Scientist: The site mixes exposed hydrophobic side chains with acidic and basic ones, spread over strands and loops. How does a nanobody cover the greasy parts without burying a charge that has no partner? The target is the Rieske iron-sulfur subunit of the Agrococcus cytochrome bc1 complex.

The target sequence is: MSSNASGPQLTRRAAIGACLAGGAMTLSACAGGDDFVELEPGTGGTATFEIDDISVGSGGFLQIDKNAVIVTRPAEDEFHAFSGVCTHQGCTVRMRESVIHCPCHNSEFDVTTGDVLAGPAPTALKEFTIEVSGSTATITM

The starting nanobody is: QVQLQESGGGLVQAGGSLRLSCAASGSVHRLYDVTWYRQAPGKQREWVATMFGPYFFFYASSVEGRFTLSRDNAKNTVYLQMNSLKPEDTAVYYCNLYQDGDMYWGQGTQVTVSS

Co-folded model of the target and the binder:
Amino acid sequence: MSSNASGPQLTRRAAIGACLAGGAMTLSACAGGDDFVELEPGTGGTATFEIDDISVGSGGFLQIDKNAVIVTRPAEDEFHAFSGVCTHQGCTVRMRESVIHCPCHNSEFDVTTGDVLAGPAPTALKEFTIEVSGSTATITM
Amino acid sequence: QVQLQESGGGLVQAGGSLRLSCAASGSVHRLYDVTWYRQAPGKQREWVATMFGPYFFFYASSVEGRFTLSRDNAKNTVYLQMNSLKPEDTAVYYCNLYQDGDMYWGQGTQVTVSS
């Protein structure tokens, strides 16, 4: 669900608007498979985004200078950025459950390290630098 | 609950053009994460192009500059415009929609490029 999806600015999903329950309980209806969010593109080898646009346990996808890039947030203060290109045959990857998943031949990669968890991909995803400052994260390729 | 149907394949001479369609029906929330793949006889399926969100389009190096993705949200359809076709583009072309943690595949459409 997108309240401001089409702007040139960072697209925000409403407070994960779908997932709220009183007392911090999460209803199953909002745990959905739409955890993988679109982030604003970057140029000059860098991109920035608001950290609250990515839920813990989820990820984001963006483009920096026409390169596919995936971001993961496995914990509250933990972010990782990787190439979004599967090392097997170049398909783009997605977050699926707790792994980075390539739909072409079902390769899986670790959300923290980019290491191969399941082939046929032969090598880890290339990792990029990501730094958090206040409420904003910056990816540098 | 989601069905994808590719169409627009056929026989074309080298240098020609085809426009493939991937029409989605059923429980489609939005056409946000759609990918085209192709498979030639005796080869593994290979990635061709990906549309993610309204603005992100990625192409395999072998097709960049010749193939173009587009979308018609009113028809729940993604298009792959294929120009300057070469015999090595001969394959069955598949579309894939990734939605809600699941992948949905079409049945494929044959593209044959004669020299």

Colleague: The structures here are model-generated, and every binding effect is a prediction drawn from them, not a measurement. Numbering runs sequentially along each chain, without an antibody scheme.

At the start, the binder's CDR2 lays F52, F56 and F58 around target F61. From CDR1, D33 forms a salt bridge and T35 a hydrogen bond with target R94. Framework Y37 and W47 lie against target C104, and CDR3 reaches target R96 and P103.

Scientist: The first round is F57R, in CDR2, where the phenylalanine only grazes target Q63. What happens?

Colleague: Computed binding goes down, and the starting design remains the current lead. The model cannot place the variant reliably, and so faint an original contact doesn't explain why.

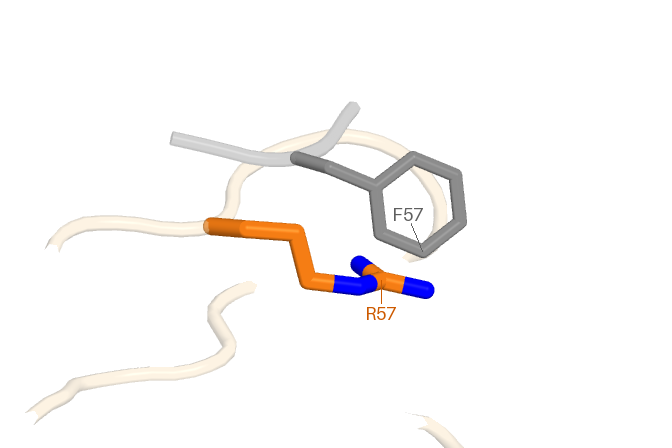
The F57R swap, with no target residue near enough to draw; close-ups show old side chains in gray, new ones in orange and target residues in blue. Dashes in these pictures mark polar contacts in a single prediction; the text counts only contacts that most of the models share.

Scientist: What about F57R together with F58Q? The binder's F58 rests against target F61, Q63 and A68.

Colleague: That pair is a better predicted binder and becomes the current lead. Q58 keeps the contact with target A68 and hydrogen-bonds to the backbone of target K66, while the backbones of binder R57 and Y55 bond to target Q63 and E38. Since F57R alone loses ground, F58Q makes the difference here, perhaps because an amide can pair with exposed backbone where a phenyl ring cannot.

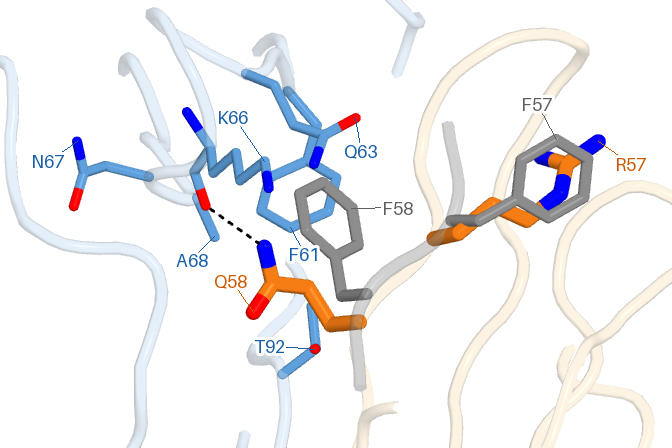
F58Q and F57R beside target F61, Q63, K66 and A68.

Scientist: Next come D33R and Y98W. D33 has its salt bridge to target R94, and Y98, in CDR3, touches target R94 and P103 and hydrogen-bonds to H101.

Colleague: The variant ranks lower, with no dependable bound structure. An arginine facing target R94 would turn attraction into repulsion, though the bulkier tryptophan could also be responsible.

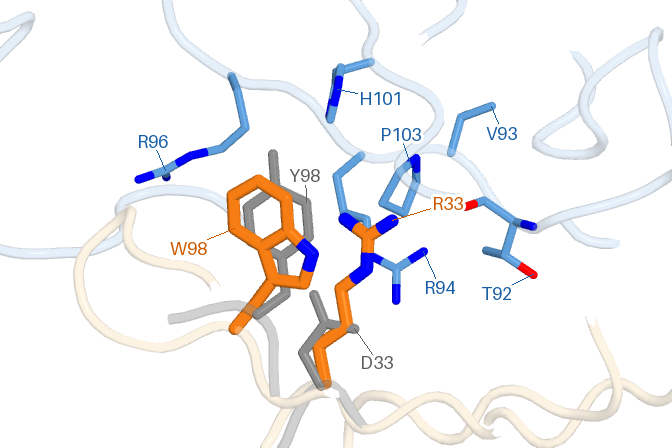
Y98W and D33R laid onto the earlier pose, near target R94, R96, H101 and P103.

Scientist: And D33L, F52I and F56Y? Besides D33's salt bridge, that involves F52, against target F36, V37, E38 and F61, and F56, whose ring sits among target F61, L62, Q63, A68 and T92.

Colleague: A large predicted loss, and the placement is uncertain. Leucine cannot pair with a charge, isoleucine changes the shape of a broad contact, and tyrosine adds a hydroxyl in close quarters. Any of these might matter.

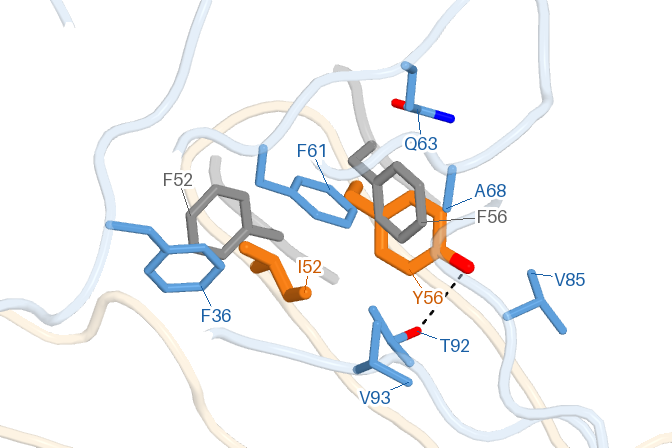
F56Y and F52I among target F36, F61, Q63, A68 and T92.

Scientist: How about T50Y, Y55N and Y98N? In CDR2, T50 brushes target T92 and R94, while Y55 lies along target E38 and P41 and bonds to E38 through its backbone. Y98 still meets target R94, H101 and P103.

Colleague: By the model, this one is far less likely to bind, and no clear pose emerges. It sheds two contacting rings and adds one where there may be little room, but those effects can't be separated.

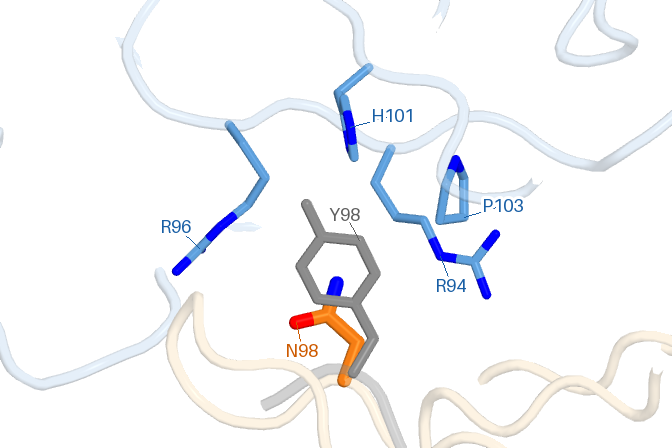
Y98N laid onto the earlier pose, beside target R94, R96, H101 and P103.

Scientist: Then there is P54K alone. That CDR2 proline leans on target E38.

Colleague: Computed binding goes up, and K54 is carried forward. It hydrogen-bonds to target E38 through its backbone, with no salt bridge evident. Proline lacks a backbone NH, so replacing it plausibly supplies a donor or relaxes the loop.

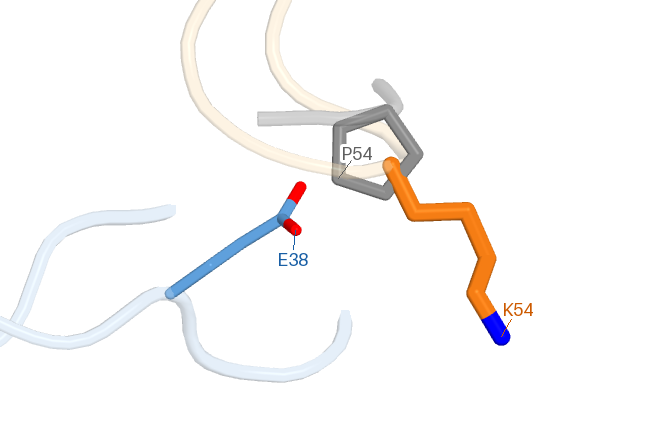
P54K next to target E38.

Scientist: What do Y32R and F52L do? Y32, in CDR1, is just within reach of target E38, and F52 spans target F36, V37, E38 and F61.

Colleague: They bring a large predicted gain, and both join the current lead. R32 hydrogen-bonds to the backbone of target F36 and lies against F61, while L52 retains only the F61 contact. The smaller leucine may make room for the arginine, though neither swap appears alone.

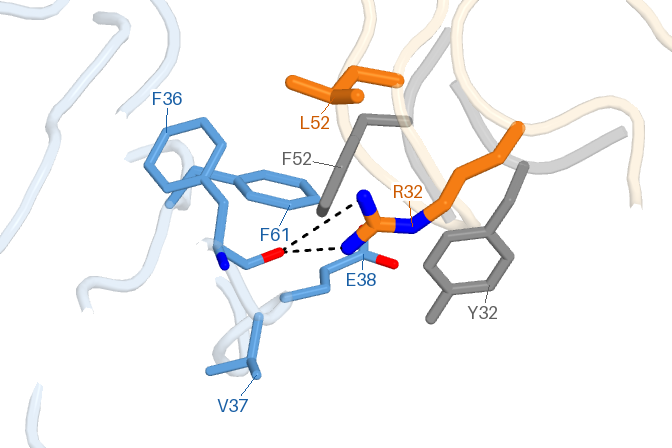
F52L and Y32R beside target F36, V37, E38 and F61.

Scientist: Now L52S and F56P. Both old residues touch target F61, and F56 also meets target L62, Q63, A68 and T92.

Colleague: The design ranks far lower, and the model settles on no pose. Both swaps probably strip hydrophobic cover from target F61, and proline may also distort CDR2.

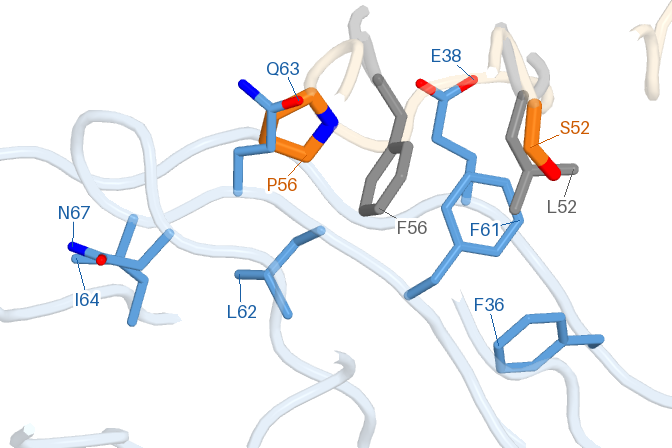
F56P and L52S laid onto the earlier pose, near target F36, F61, L62 and Q63.

Scientist: And R30H with D33W, both in CDR1? R30 has no consistent partner, and D33 pairs with target R94.

Colleague: That is a much poorer predicted binder. H30 finds no partner either. W33 spreads over target F36, T92, R94 and P103, and binder Y55 gains a bond to target E40. But the salt bridge goes, along with binder T35's bond to target R94, R32's contact with F61 and W47's with C104. The indole seems to disturb more than it adds.

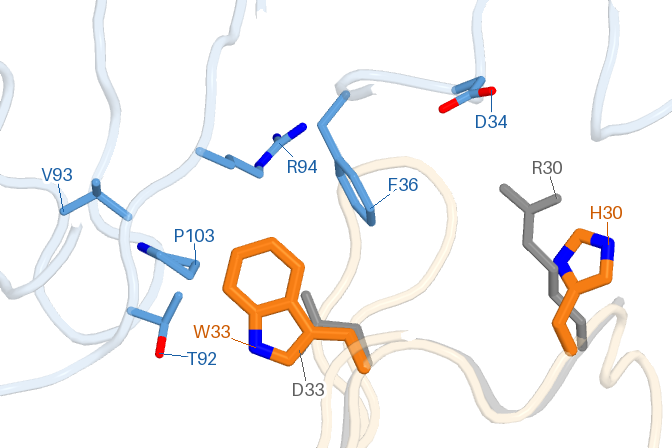
D33W and R30H, with target D34, F36, T92, R94 and P103.

Scientist: What about L52G and Y55L? L52 covers target F61, and Y55 touches target P41, with its backbone bonded to E38.

Colleague: Computed binding drops sharply, leaving no trustworthy structure. Glycine would uncover target F61 and loosen the loop, although the leucine's share is unknown.

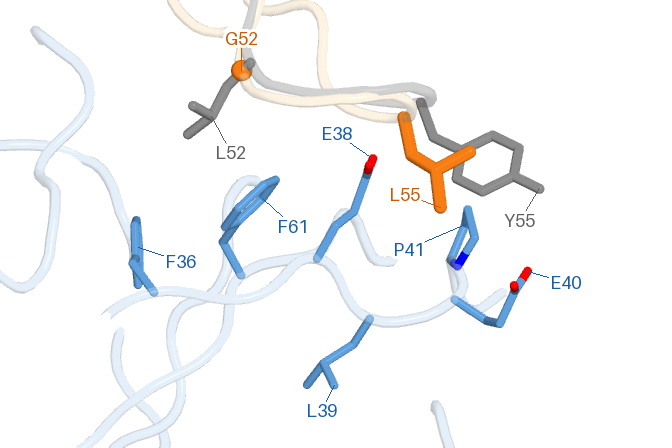
Y55L and L52G laid onto the earlier pose, near target E38, P41 and F61.

Scientist: Take Y55F, F56M and R57K together. Y55 meets target E38 and P41, F56 fills the patch around target F61, and R57's backbone bonds to target Q63.

Colleague: The prediction is about level, so the current lead stays. F55 and K57 preserve the backbone bonds, and M56 keeps its predecessor's neighbours except target T92. Conservative swaps appear to be tolerated when they reproduce the contacts.

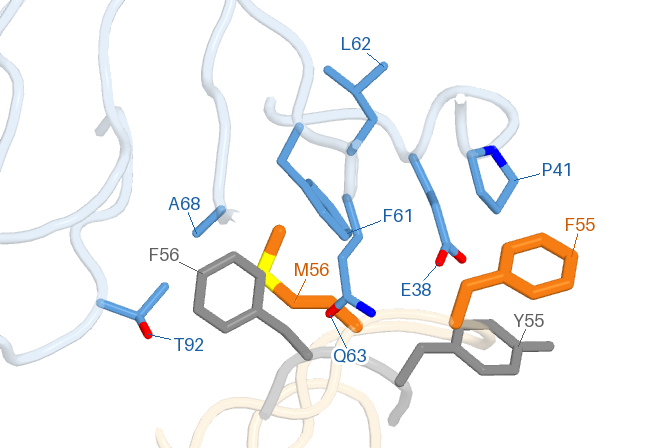
F56M and Y55F, with target E38, P41, F61, L62, Q63 and A68.

Scientist: Next are Y55T, G101D and M103N. Y55 still meets target E38 and P41. In CDR3, G101 skims target R96 and M103 rests on target P103.

Colleague: This variant ranks higher, and all three are kept. T55 holds the backbone bond to target E38 and adds a side-chain bond. Binder D33 now bridges to target R96 as well, Y98 lies against R96, and L52 reaches R94. Those gains may outweigh the costs: D101 sits near the like-charged target E97, N103 has no stable contact, and Q58 loses a bond it had made to target Q63. No single swap can take the credit.

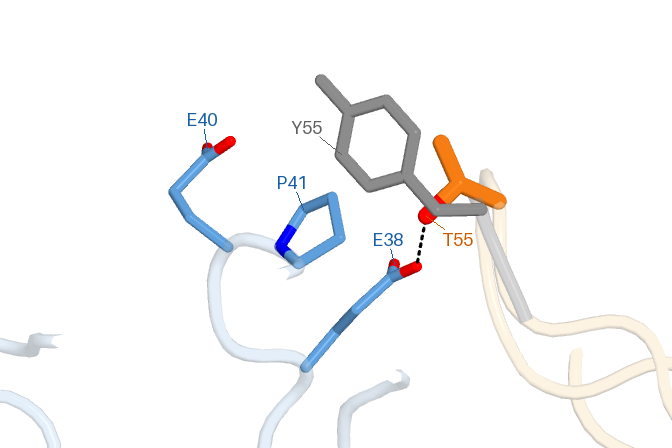
Y55T beside target E38, E40 and P41.

Scientist: How do D33L, T35V and D100P fare? D33 pairs with target R94 and R96, T35 hydrogen-bonds to R94, and D100, in CDR3, has no regular partner.

Colleague: The predicted loss is large, with no reliable placement. Valine resembles threonine in shape but lacks the hydroxyl, and leucine has no charge, so the target arginines would lose polar partners. The proline might also bend CDR3.

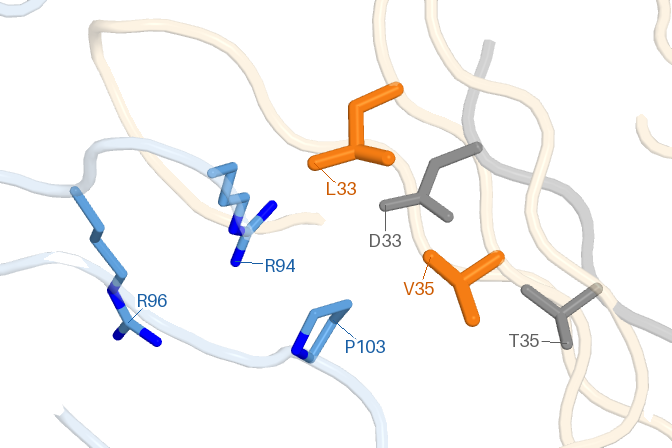
D33L and T35V near target R94, R96 and P103.

Scientist: And R57L with Y98L? R57 bonds to target Q63 through its backbone, and Y98 lies against target R96.

Colleague: The model makes it less likely to bind. L57 keeps the backbone bond, but L98 only grazes target R94. Binder T50 and L52 lose their contacts with target T92 and R94, although D101 gains a salt bridge to R96. I suspect the missing ring, whose flat face suits an arginine, but that swap isn't isolated.

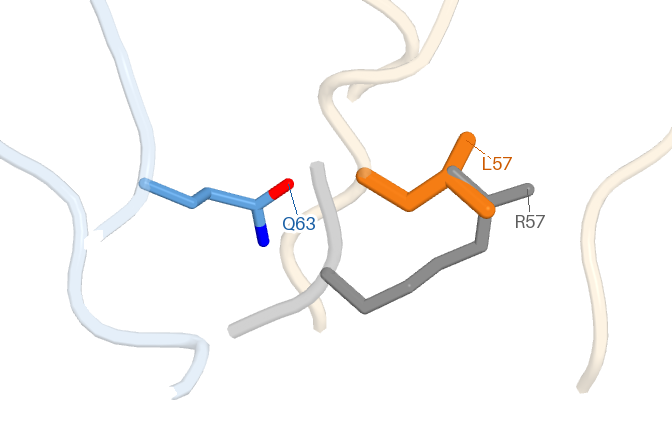
R57L beside target Q63.

Scientist: What does L52T do by itself? The leucine touches target F61 and R94.

Colleague: Computed binding falls a long way. The nanobody adopts a different pose, with T52 against target F36 and hydrogen-bonded to R94. A short, polar side chain apparently cannot replace leucine at target F61, even with a new bond.

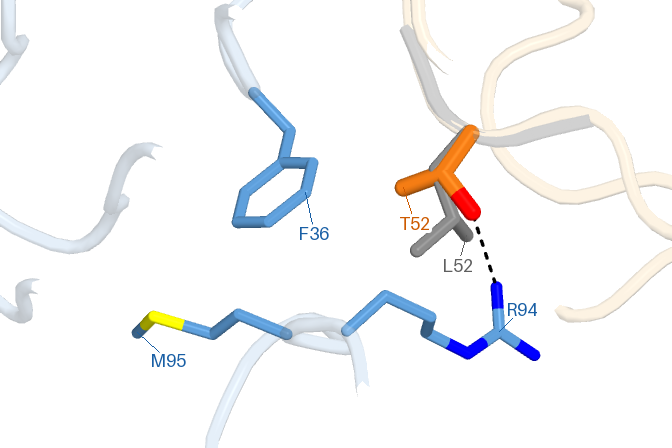
L52T, with the old binder laid onto the new pose, near target F36, R94 and M95.

Scientist: And G53K with K54R, in CDR2? G53 lightly contacts target E38 and F61, and K54's backbone bonds to E38.

Colleague: The result is a far poorer predicted binder. R54 preserves the backbone bond. K53 bonds to the backbone of target F36 and lies against E38 and F61, while binder R32 loses its hold on both F36 and F61. The lysine seems to displace the arginine.

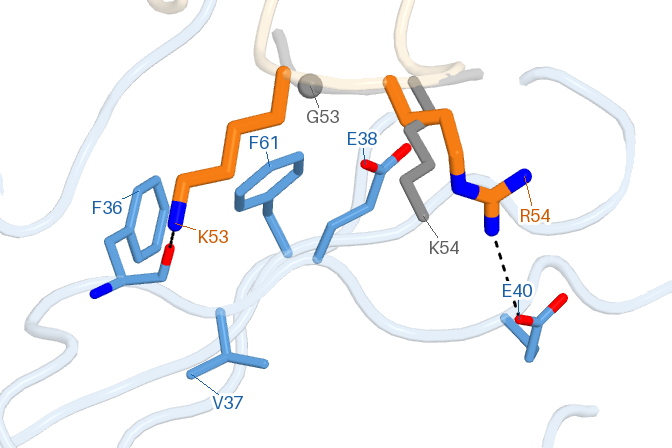
G53K and K54R, with target F36, V37, E38, E40 and F61.

Scientist: Which design comes out best overall?

Colleague: The one from round twelve, carrying Y32R, F52L, P54K, Y55T, F57R, F58Q, G101D and M103N. It ranks far above the start, and its interface is predicted with confidence.

Its sequence is: QVQLQESGGGLVQAGGSLRLSCAASGSVHRLRDVTWYRQAPGKQREWVATMLGKTFRQYASSVEGRFTLSRDNAKNTVYLQMNSLKPEDTAVYYCNLYQDDDNYWGQGTQVTVSS

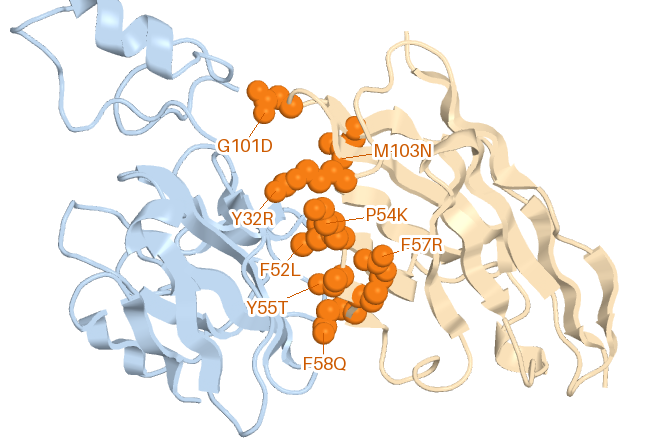
The final complex, with the target pale blue, the binder pale orange and side chains that differ from the start as orange spheres.

Scientist: So what does this target want from a binder?

Colleague: The predictions favor hydrophobic cover around target F61, from leucine at binder position 52 and phenylalanine, or possibly methionine, at 56. Around that, they favor hydrogen bonds: binder R32 and Q58 to the backbones of target F36 and K66, the backbones at 54 and 55 to target E38, and the backbone at 57 to target Q63. Target R94 and R96 are best served by binder D33, T35's hydroxyl and Y98's ring, while framework Y37 and W47 cover target C104 throughout the start and finish.

They disfavor proline at 54, a small or polar residue at 52, and probably a long side chain at 53 that competes with R32. Every variant lacking D33 also ranks lower, though always alongside other swaps. Above all, they argue against adding a contact that displaces those already holding the interface.